# Designing an antibody Fv against a monooxygenase

The target is the antibiotic biosynthesis monooxygenase from a Rhodospirillaceae bacterium.

Target sequence: MYVAINRFKIILGRENDFEKIWHGRDIHLDKVPGFIEFHLLKSKNNAKHALYTSQSTWISEDDFSNWTKSDSFRQAHKGADRHSDIYLGHPKFEGFEVIM

Starting Fv, numbered sequentially along each chain: VH: EVQLQQSGPELVQPGASVKISCKTSGYEKTVNFRHWVKQSHGKSLEWIGGIVLSVGVASYKQSFKDKATLTVDKSSSTAYMELNSLTSEDSAVYYCATLSSEYWGQGTLVTVSA VL: DILLTQSPAILSVSPGERVSFSCRASQSVYFLLHWFQQRINGSPRLLIEYAQFPVSGIPSRFSGSGSGTDFTLTINSVESEDIADYYCQQTFEDPLTFGSGTKLEIK

Predicted structure:
Amino acid sequence: MYVAINRFKIILGRENDFEKIWHGRDIHLDKVPGFIEFHLLKSKNNAKHALYTSQSTWISEDDFSNWTKSDSFRQAHKGADRHSDIYLGHPKFEGFEVIM
Amino acid sequence: EVQLQQSGPELVQPGASVKISCKTSGYEKTVNFRHWVKQSHGKSLEWIGGIVLSVGVASYKQSFKDKATLTVDKSSSTAYMELNSLTSEDSAVYYCATLSSEYWGQGTLVTVSA
Amino acid sequence: DILLTQSPAILSVSPGERVSFSCRASQSVYFLLHWFQQRINGSPRLLIEYAQFPVSGIPSRFSGSGSGTDFTLTINSVESEDIADYYCQQTFEDPLTFGSGTKLEIK
């Protein structure tokens, strides 16, 4: 079992705009082979930014990797410059094997 | 279409400072980040840092923290990079680019010579 | 810092040949690997983002593959306009880093 996370640093005051992007996303991830569940997590703001984490859980790392090669993934990431007005840089990705 | 226009070439003495500009035109307001990249002659590309235009928040590669200062002028959509205490090792072409790196400036040649 | 090792340093091929560029990361960068073309006296040009996705306007002869630590850029039929240096870049962690580059020459 594999967990993929992205951490997003968001310009303070733009939290609603970021959340609208995620609420407006295609929720048909449940039809992607190997997808188990998704959560968008909100951290306590600090003086410089708002912090969000997307967390997706997959049967295997290969299932996640196959999703990253799909057209749905491509469409979600082609607009990086179009959404740059709310981000403080690239999101930070990390992947985890579930061991317990 | 986004276009990044950089300031012209600089010939400077050792120990001096130089300030390079990167002006954005033809962009939508969503193009809010600028990377800065160094390329010494015949060498690969080296990331210097980046800056968020709307709030002026900058980040730097550690080796450039004492060499480079990134700033913005929000009214003109212009990012700046100042390089201080120049030496011959600072002679390079310097580029600015958007967050995705889909758009690049034309580059600014900095030559440090006696 | 994540080291990106490109090999070979120089590729010399005939027009119409298939060519592949290798990029190896010192640790996994997952899918966060991108490819750039730089012609002589030109700015870098983004070719492939997220390992395998050509950006708009890139000729169909360019493709990318790989994940984790090993990545490949392929030109399936080289044309004379493809003479350039090619770089990989990771955006997995700061500082962002580029590979050493591979120079493509046409015989």

Every structure and outcome here is a computed prediction, not a laboratory measurement.

## Design 1

Light-chain p.Glu49Leu and p.Phe53Asp come together. Framework Glu49 has no stable contact, while Phe53 rests against target Thr68, Lys69, Phe73 and Arg74. Is this a gain, a loss or neutral for binding?

Prediction: A loss. Asp53 trades that packing for a salt bridge to target Arg74, and Leu49 makes no lasting contact. Lost packing may matter, but neither mutation is isolated.

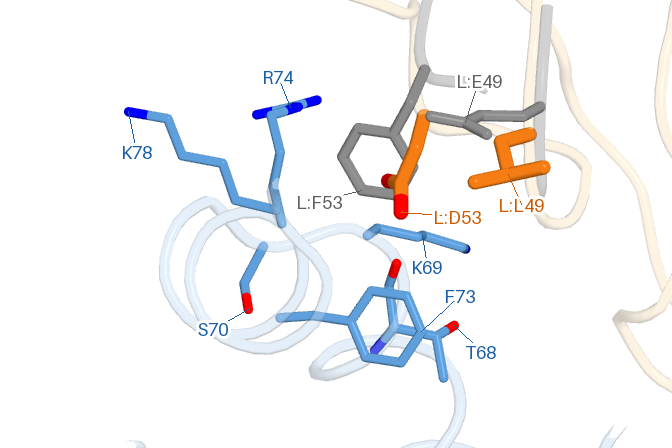
Light-chain p.Phe53Asp and p.Glu49Leu with target Lys69, Phe73 and Arg74 (old side chains gray, new ones orange, target residues blue). Each close-up shows one of several predicted models, with close polar atoms joined by dashes; a bond that most other predictions lack is treated as absent in the text.

## Design 2

Light-chain p.Glu49Gln removes a charge that has no regular target partner. Is the binder improved?

Prediction: It appears not; binding worsens. The model cannot place the complex reliably, and the contacts offer no explanation.

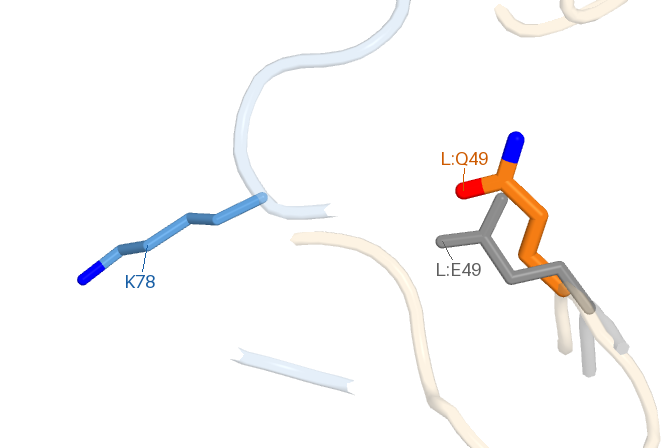
Light-chain p.Glu49Gln with target Lys78.

## Design 3

Heavy-chain p.Thr30Asn replaces a CDR-H1 residue that lies against target Arg82 and hydrogen-bonds through its backbone to Ser84. Where does this stand relative to the incumbent?

Prediction: Level with it. Asn30 only grazes target Ser84 and Asp85, suggesting that threonine's contacts contribute little.

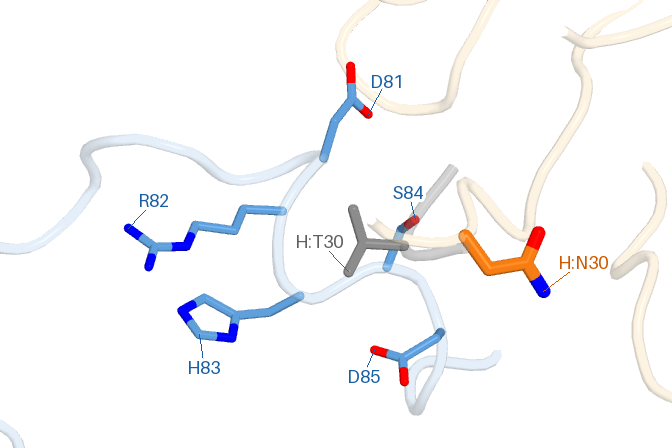
Heavy-chain p.Thr30Asn with target Arg82, Ser84 and Asp85.

## Design 4

Heavy-chain p.Thr30Asp puts an acid in place of the same threonine, beside target Arg82 and Ser84. Is it an improvement over the incumbent?

Prediction: No, it is on par. Asp30 brushes target Asp81, Arg82, Ser84 and Asp85, probably too loosely for its charge to count.

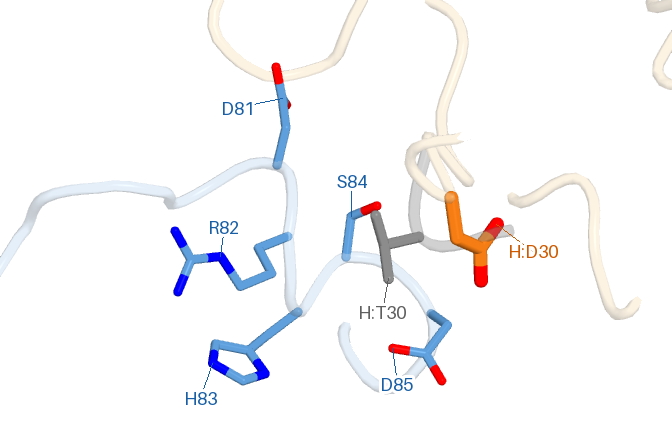
Heavy-chain p.Thr30Asp with target Asp81, Arg82 and Asp85.

## Design 5

Light-chain p.Phe31Lys replaces the CDR-L1 ring nestled among target Phe64, Thr68, Phe73 and Phe93. What happens to affinity?

Prediction: It decreases sharply, and no dependable binding arrangement emerges. This aromatic patch probably suits a flexible, charged side chain poorly.

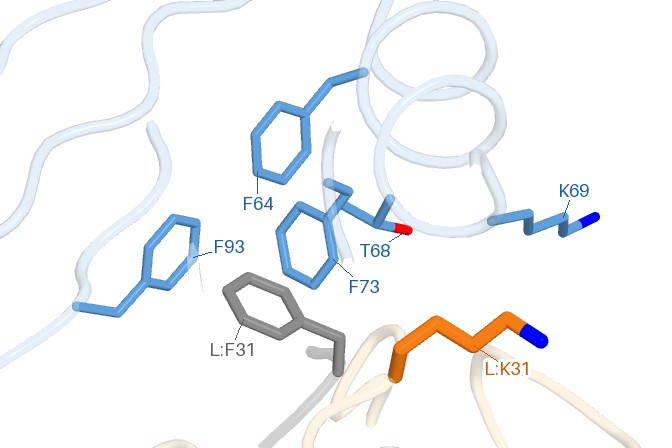
Light-chain p.Phe31Lys with target Phe64, Phe73 and Phe93.

## Design 6

Heavy-chain p.Thr30Asn is paired with p.Glu102Lys. Thr30 touches target Arg82 and Ser84, and Glu102 in CDR-H3 sits near the similarly charged target Asp81. A help, a hindrance or neither?

Prediction: A hindrance, with the complex's geometry uncertain. Asn30 alone was neutral, so suspicion falls on Lys102, although charge alone would seem to favor it.

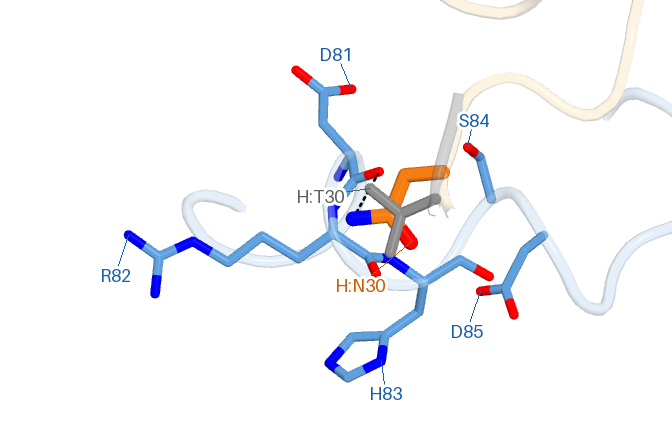
Heavy-chain p.Thr30Asn with target Arg82 and Ser84.

## Design 7

Heavy-chain p.Glu102Asp shortens the acid near target Asp81, and light-chain p.Leu96Gln replaces a CDR-L3 leucine resting on target His90. Gain, loss or neutral?

Prediction: A loss. No trustworthy arrangement is found, so the contacts cannot tell us which mutation is responsible.

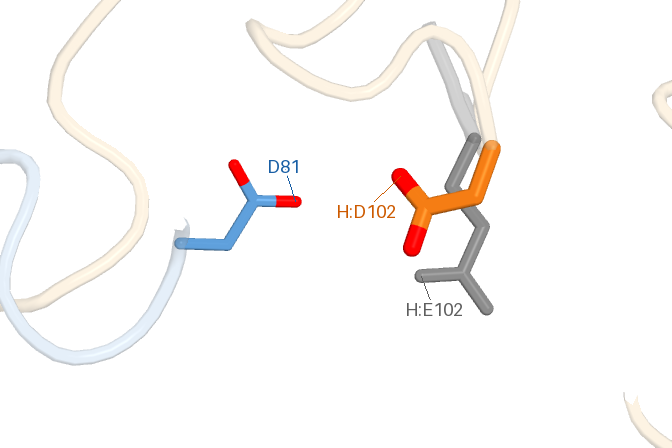
Heavy-chain p.Glu102Asp with target Asp81.

## Design 8

Light-chain p.Tyr50Trp enlarges the CDR-L2 ring lying on target Phe73 and His77. Does the binder improve?

Prediction: It appears not; little changes. Trp50 keeps the same partners, while heavy-chain Thr98 and Leu99 lose hydrogen bonds to target Asp81. Either ring seems to serve.

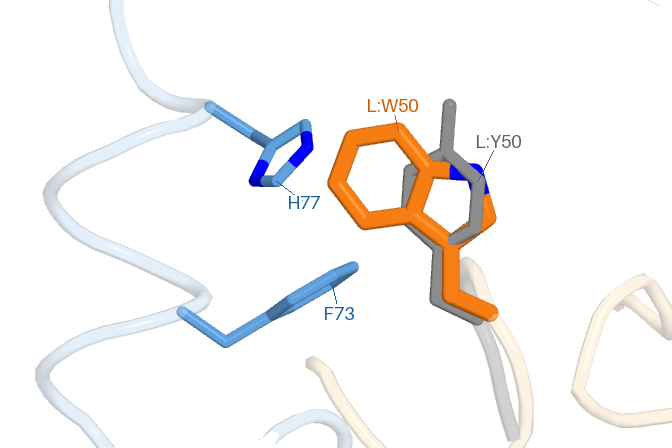
Light-chain p.Tyr50Trp with target Phe73 and His77.

## Design 9

Light-chain p.Gln52Val replaces a CDR-L2 glutamine that leans on target Lys69 and hydrogen-bonds to its backbone. Where does this stand against the incumbent?

Prediction: Ahead, and it becomes the new incumbent. Val52 gives up the hydrogen bond but still touches Lys69. A compact nonpolar group may suit lysine's hydrocarbon stem, with less flexibility to lose on binding.

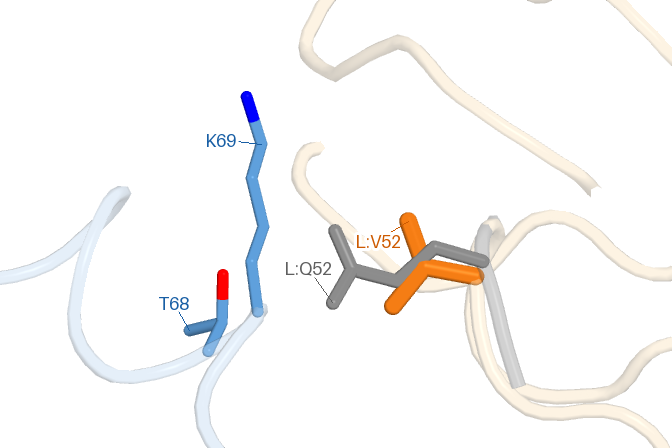
Light-chain p.Gln52Val with target Thr68 and Lys69.

## Design 10

Light-chain p.Tyr30Phe removes a hydroxyl and p.Phe92Tyr adds one. Both old rings contact target Phe93, and Tyr30 also touches Gly95. Is this an improvement over the incumbent?

Prediction: Yes, and both mutations carry forward. The rings keep their partners, and Tyr92 now also packs against and hydrogen-bonds to target Glu94. That bond is a plausible reason, but the credit belongs to the pair.

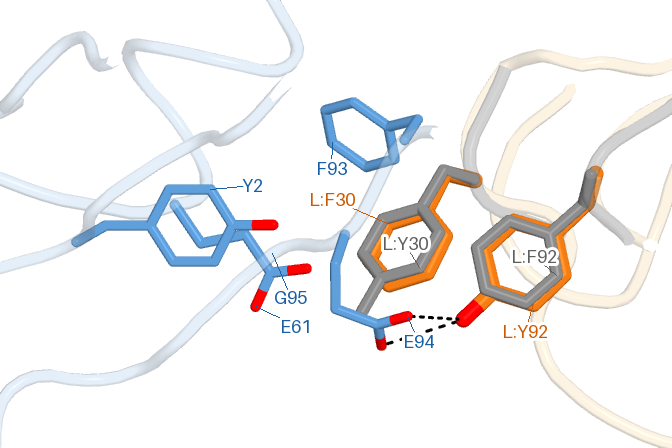
Light-chain p.Tyr30Phe and p.Phe92Tyr with target Phe93, Glu94 and Gly95.

## Design 11

Light-chain p.Phe53His replaces the ring now touching target Thr68, Lys69, Ser70, Phe73 and Arg74. How does affinity respond?

Prediction: It increases, and His53 joins the incumbent. It stays against target Lys69, Phe73 and Arg74 and hydrogen-bonds to the Thr68 backbone. A polar ring likely suits this mixed surface by preserving packing that aspartate gave up.

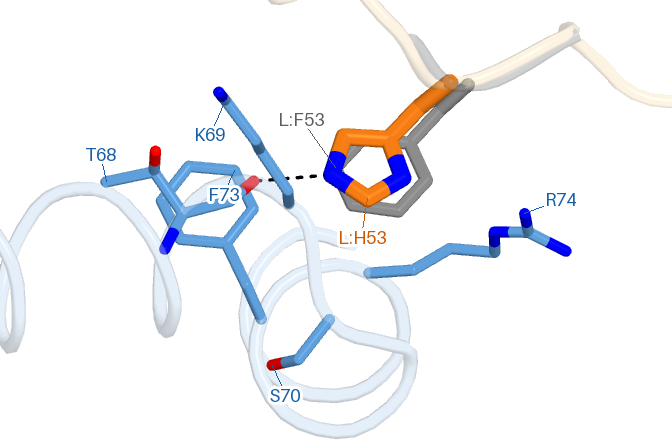
Light-chain p.Phe53His with target Thr68, Lys69, Phe73 and Arg74.

## Design 12

Heavy-chain p.Leu99Tyr accompanies light-chain p.Phe31Tyr. Leu99 covers target Gly89 and His90, with backbone hydrogen bonds to Asp81 and His90; Phe31 occupies the aromatic patch. Help, hindrance or neither?

Prediction: Neither, really. Tyr31 keeps phenylalanine's contacts, and Tyr99 touches target Ala80, Ser84 and His90. Its backbone bond to His90 disappears, as does the salt bridge from light-chain Asp94 to target Lys92, so gains and losses may cancel.

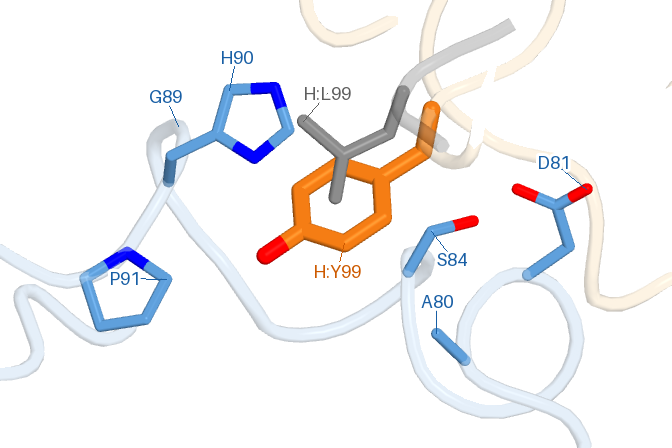
Heavy-chain p.Leu99Tyr with target Ala80, Ser84 and His90.

## Design 13

Heavy-chain p.Asn32Asp comes with light-chain p.Thr91Ala. Asn32 hydrogen-bonds to target Ser84 and Asp85, while Thr91 only skims target His90. Gain, loss or neutral?

Prediction: Neutral. Asp32 keeps its backbone bond to Ser84 and still touches Asp85, though without a hydrogen bond; Ala91 has no persistent partner. Neither original side chain seems essential.

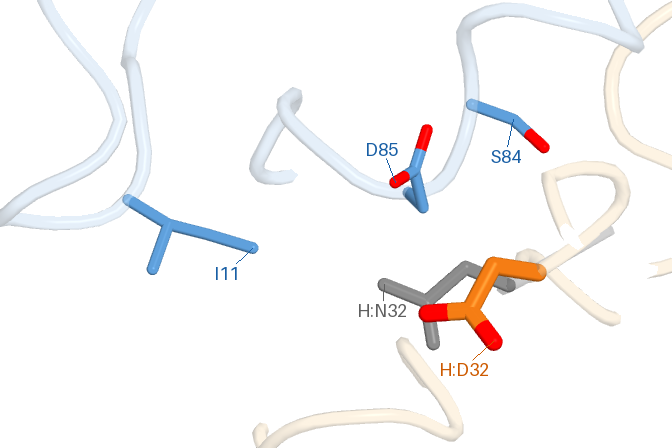
Heavy-chain p.Asn32Asp with target Ser84 and Asp85.

## Design 14

Heavy-chain p.Leu99Tyr alone replaces the leucine on target Gly89 and His90. Is the binder improved?

Prediction: It appears not; binding is about the same. Tyr99 keeps that packing and reaches target Ala80 and Ser84. The His90 backbone bond and the salt bridge to target Lys92 again vanish, perhaps offsetting the broader contact.

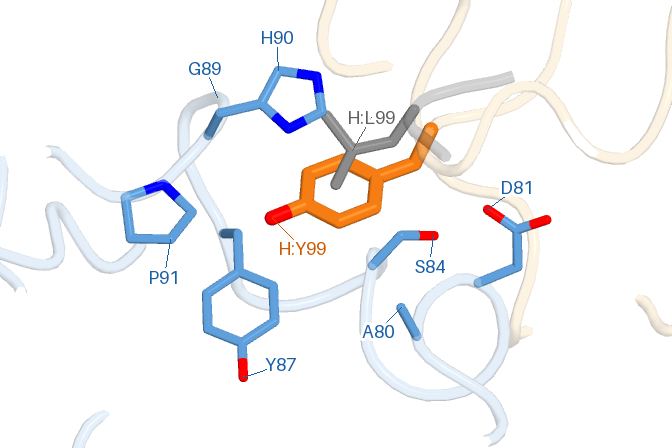
Heavy-chain p.Leu99Tyr with target Ala80, Ser84, Gly89 and His90.

## Design 15

Heavy-chain p.Ser100Asp is combined with light-chain p.Pro54Thr. Ser100 hydrogen-bonds to target Asp81 through both backbone and side chain, and Pro54 hardly reaches target Arg74. Where does this stand against the incumbent?

Prediction: Level. Asp100 loses steady contact, perhaps repelled by Asp81, while the Thr54 backbone bonds to Arg74. One effect may mask the other.

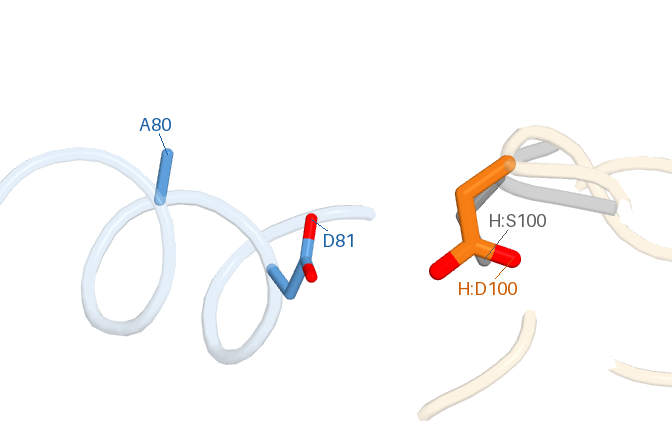
Heavy-chain p.Ser100Asp with target Ala80 and Asp81.

## Design 16

Light-chain p.Phe31Ile and p.Tyr50Trp come together. Phe31 contacts target Phe64, Thr68, Phe73 and Phe93, and Tyr50 rests on Phe73. Is this an improvement?

Prediction: No, it is a large step backward. Trp50 adds contact with target His77, but Ile31 reaches only Thr68 and Phe73, and light-chain Leu32 loses target Phe93. Since Trp50 was neutral earlier, the likelier cause is that isoleucine cannot span the patch.

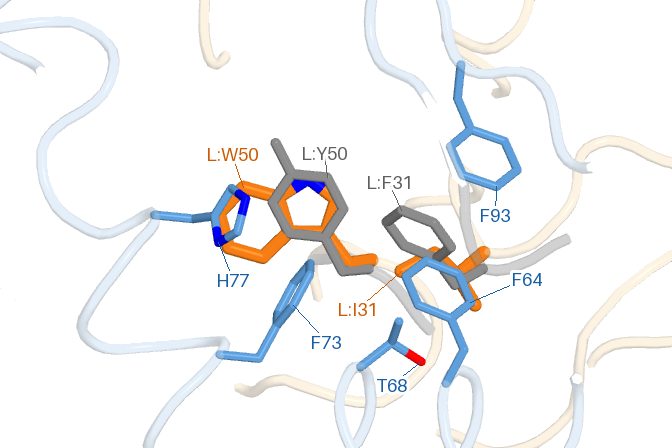
Light-chain p.Phe31Ile and p.Tyr50Trp with target Phe64, Phe73, His77 and Phe93.

## Design 17

Light-chain p.Phe31Tyr alone adds a hydroxyl to the ring among target Phe64, Thr68, Phe73 and Phe93. What is the effect on affinity?

Prediction: None discernible. Tyr31 retains all those partners. Set beside lysine and isoleucine, this suggests that the aromatic ring is what matters.

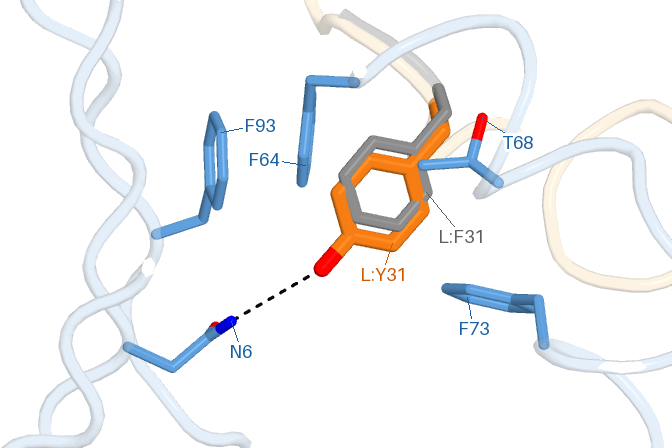
Light-chain p.Phe31Tyr with target Phe64, Thr68, Phe73 and Phe93.

## The final incumbent

Design 11 is the best overall, carrying light-chain p.Tyr30Phe, p.Gln52Val, p.Phe53His and p.Phe92Tyr. It is predicted to bind far better than the starting Fv, with moderate confidence in the modelled interface.

Final sequence: VH: EVQLQQSGPELVQPGASVKISCKTSGYEKTVNFRHWVKQSHGKSLEWIGGIVLSVGVASYKQSFKDKATLTVDKSSSTAYMELNSLTSEDSAVYYCATLSSEYWGQGTLVTVSA VL: DILLTQSPAILSVSPGERVSFSCRASQSVFFLLHWFQQRINGSPRLLIEYAVHPVSGIPSRFSGSGSGTDFTLTINSVESEDIADYYCQQTYEDPLTFGSGTKLEIK

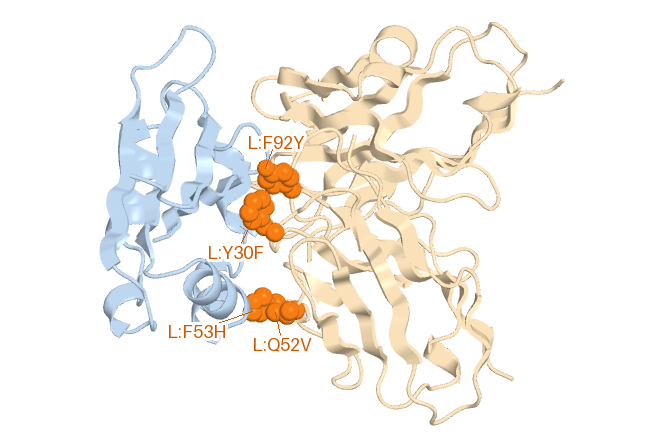
The final complex, with the target pale blue, the binder pale orange and side chains that differ from the start as orange spheres.

## What this target wants

The predictions favor an aromatic ring, phenylalanine or tyrosine, at light-chain 31, spanning target Phe64, Phe73 and Phe93. Nearby, they favor a large ring at light-chain 50, compact valine at 52 against target Lys69, and histidine at 53 for both packing and a bond to the target Thr68 backbone. Light-chain Phe30 and Tyr92 are favored as a pair, covering target Phe93 and bonding to Glu94.

The modelled heavy chain supplies a largely polar grip: Thr30 and Asn32 meet target Ser84 and Asp85, residues 98 to 100 bond to target Asp81, and His35 bonds to target His90. Substitutions at heavy-chain 30, 32, 99 and 100 bring no predicted gain.

Above all, the predictions disfavor lysine, and probably isoleucine, at light-chain 31. They also argue for keeping light-chain Glu49 despite its lack of stable contacts. More tentatively, because these were changed only in pairs, they discourage replacing heavy-chain Glu102, or placing aspartate at light-chain 53 or glutamine at light-chain 96.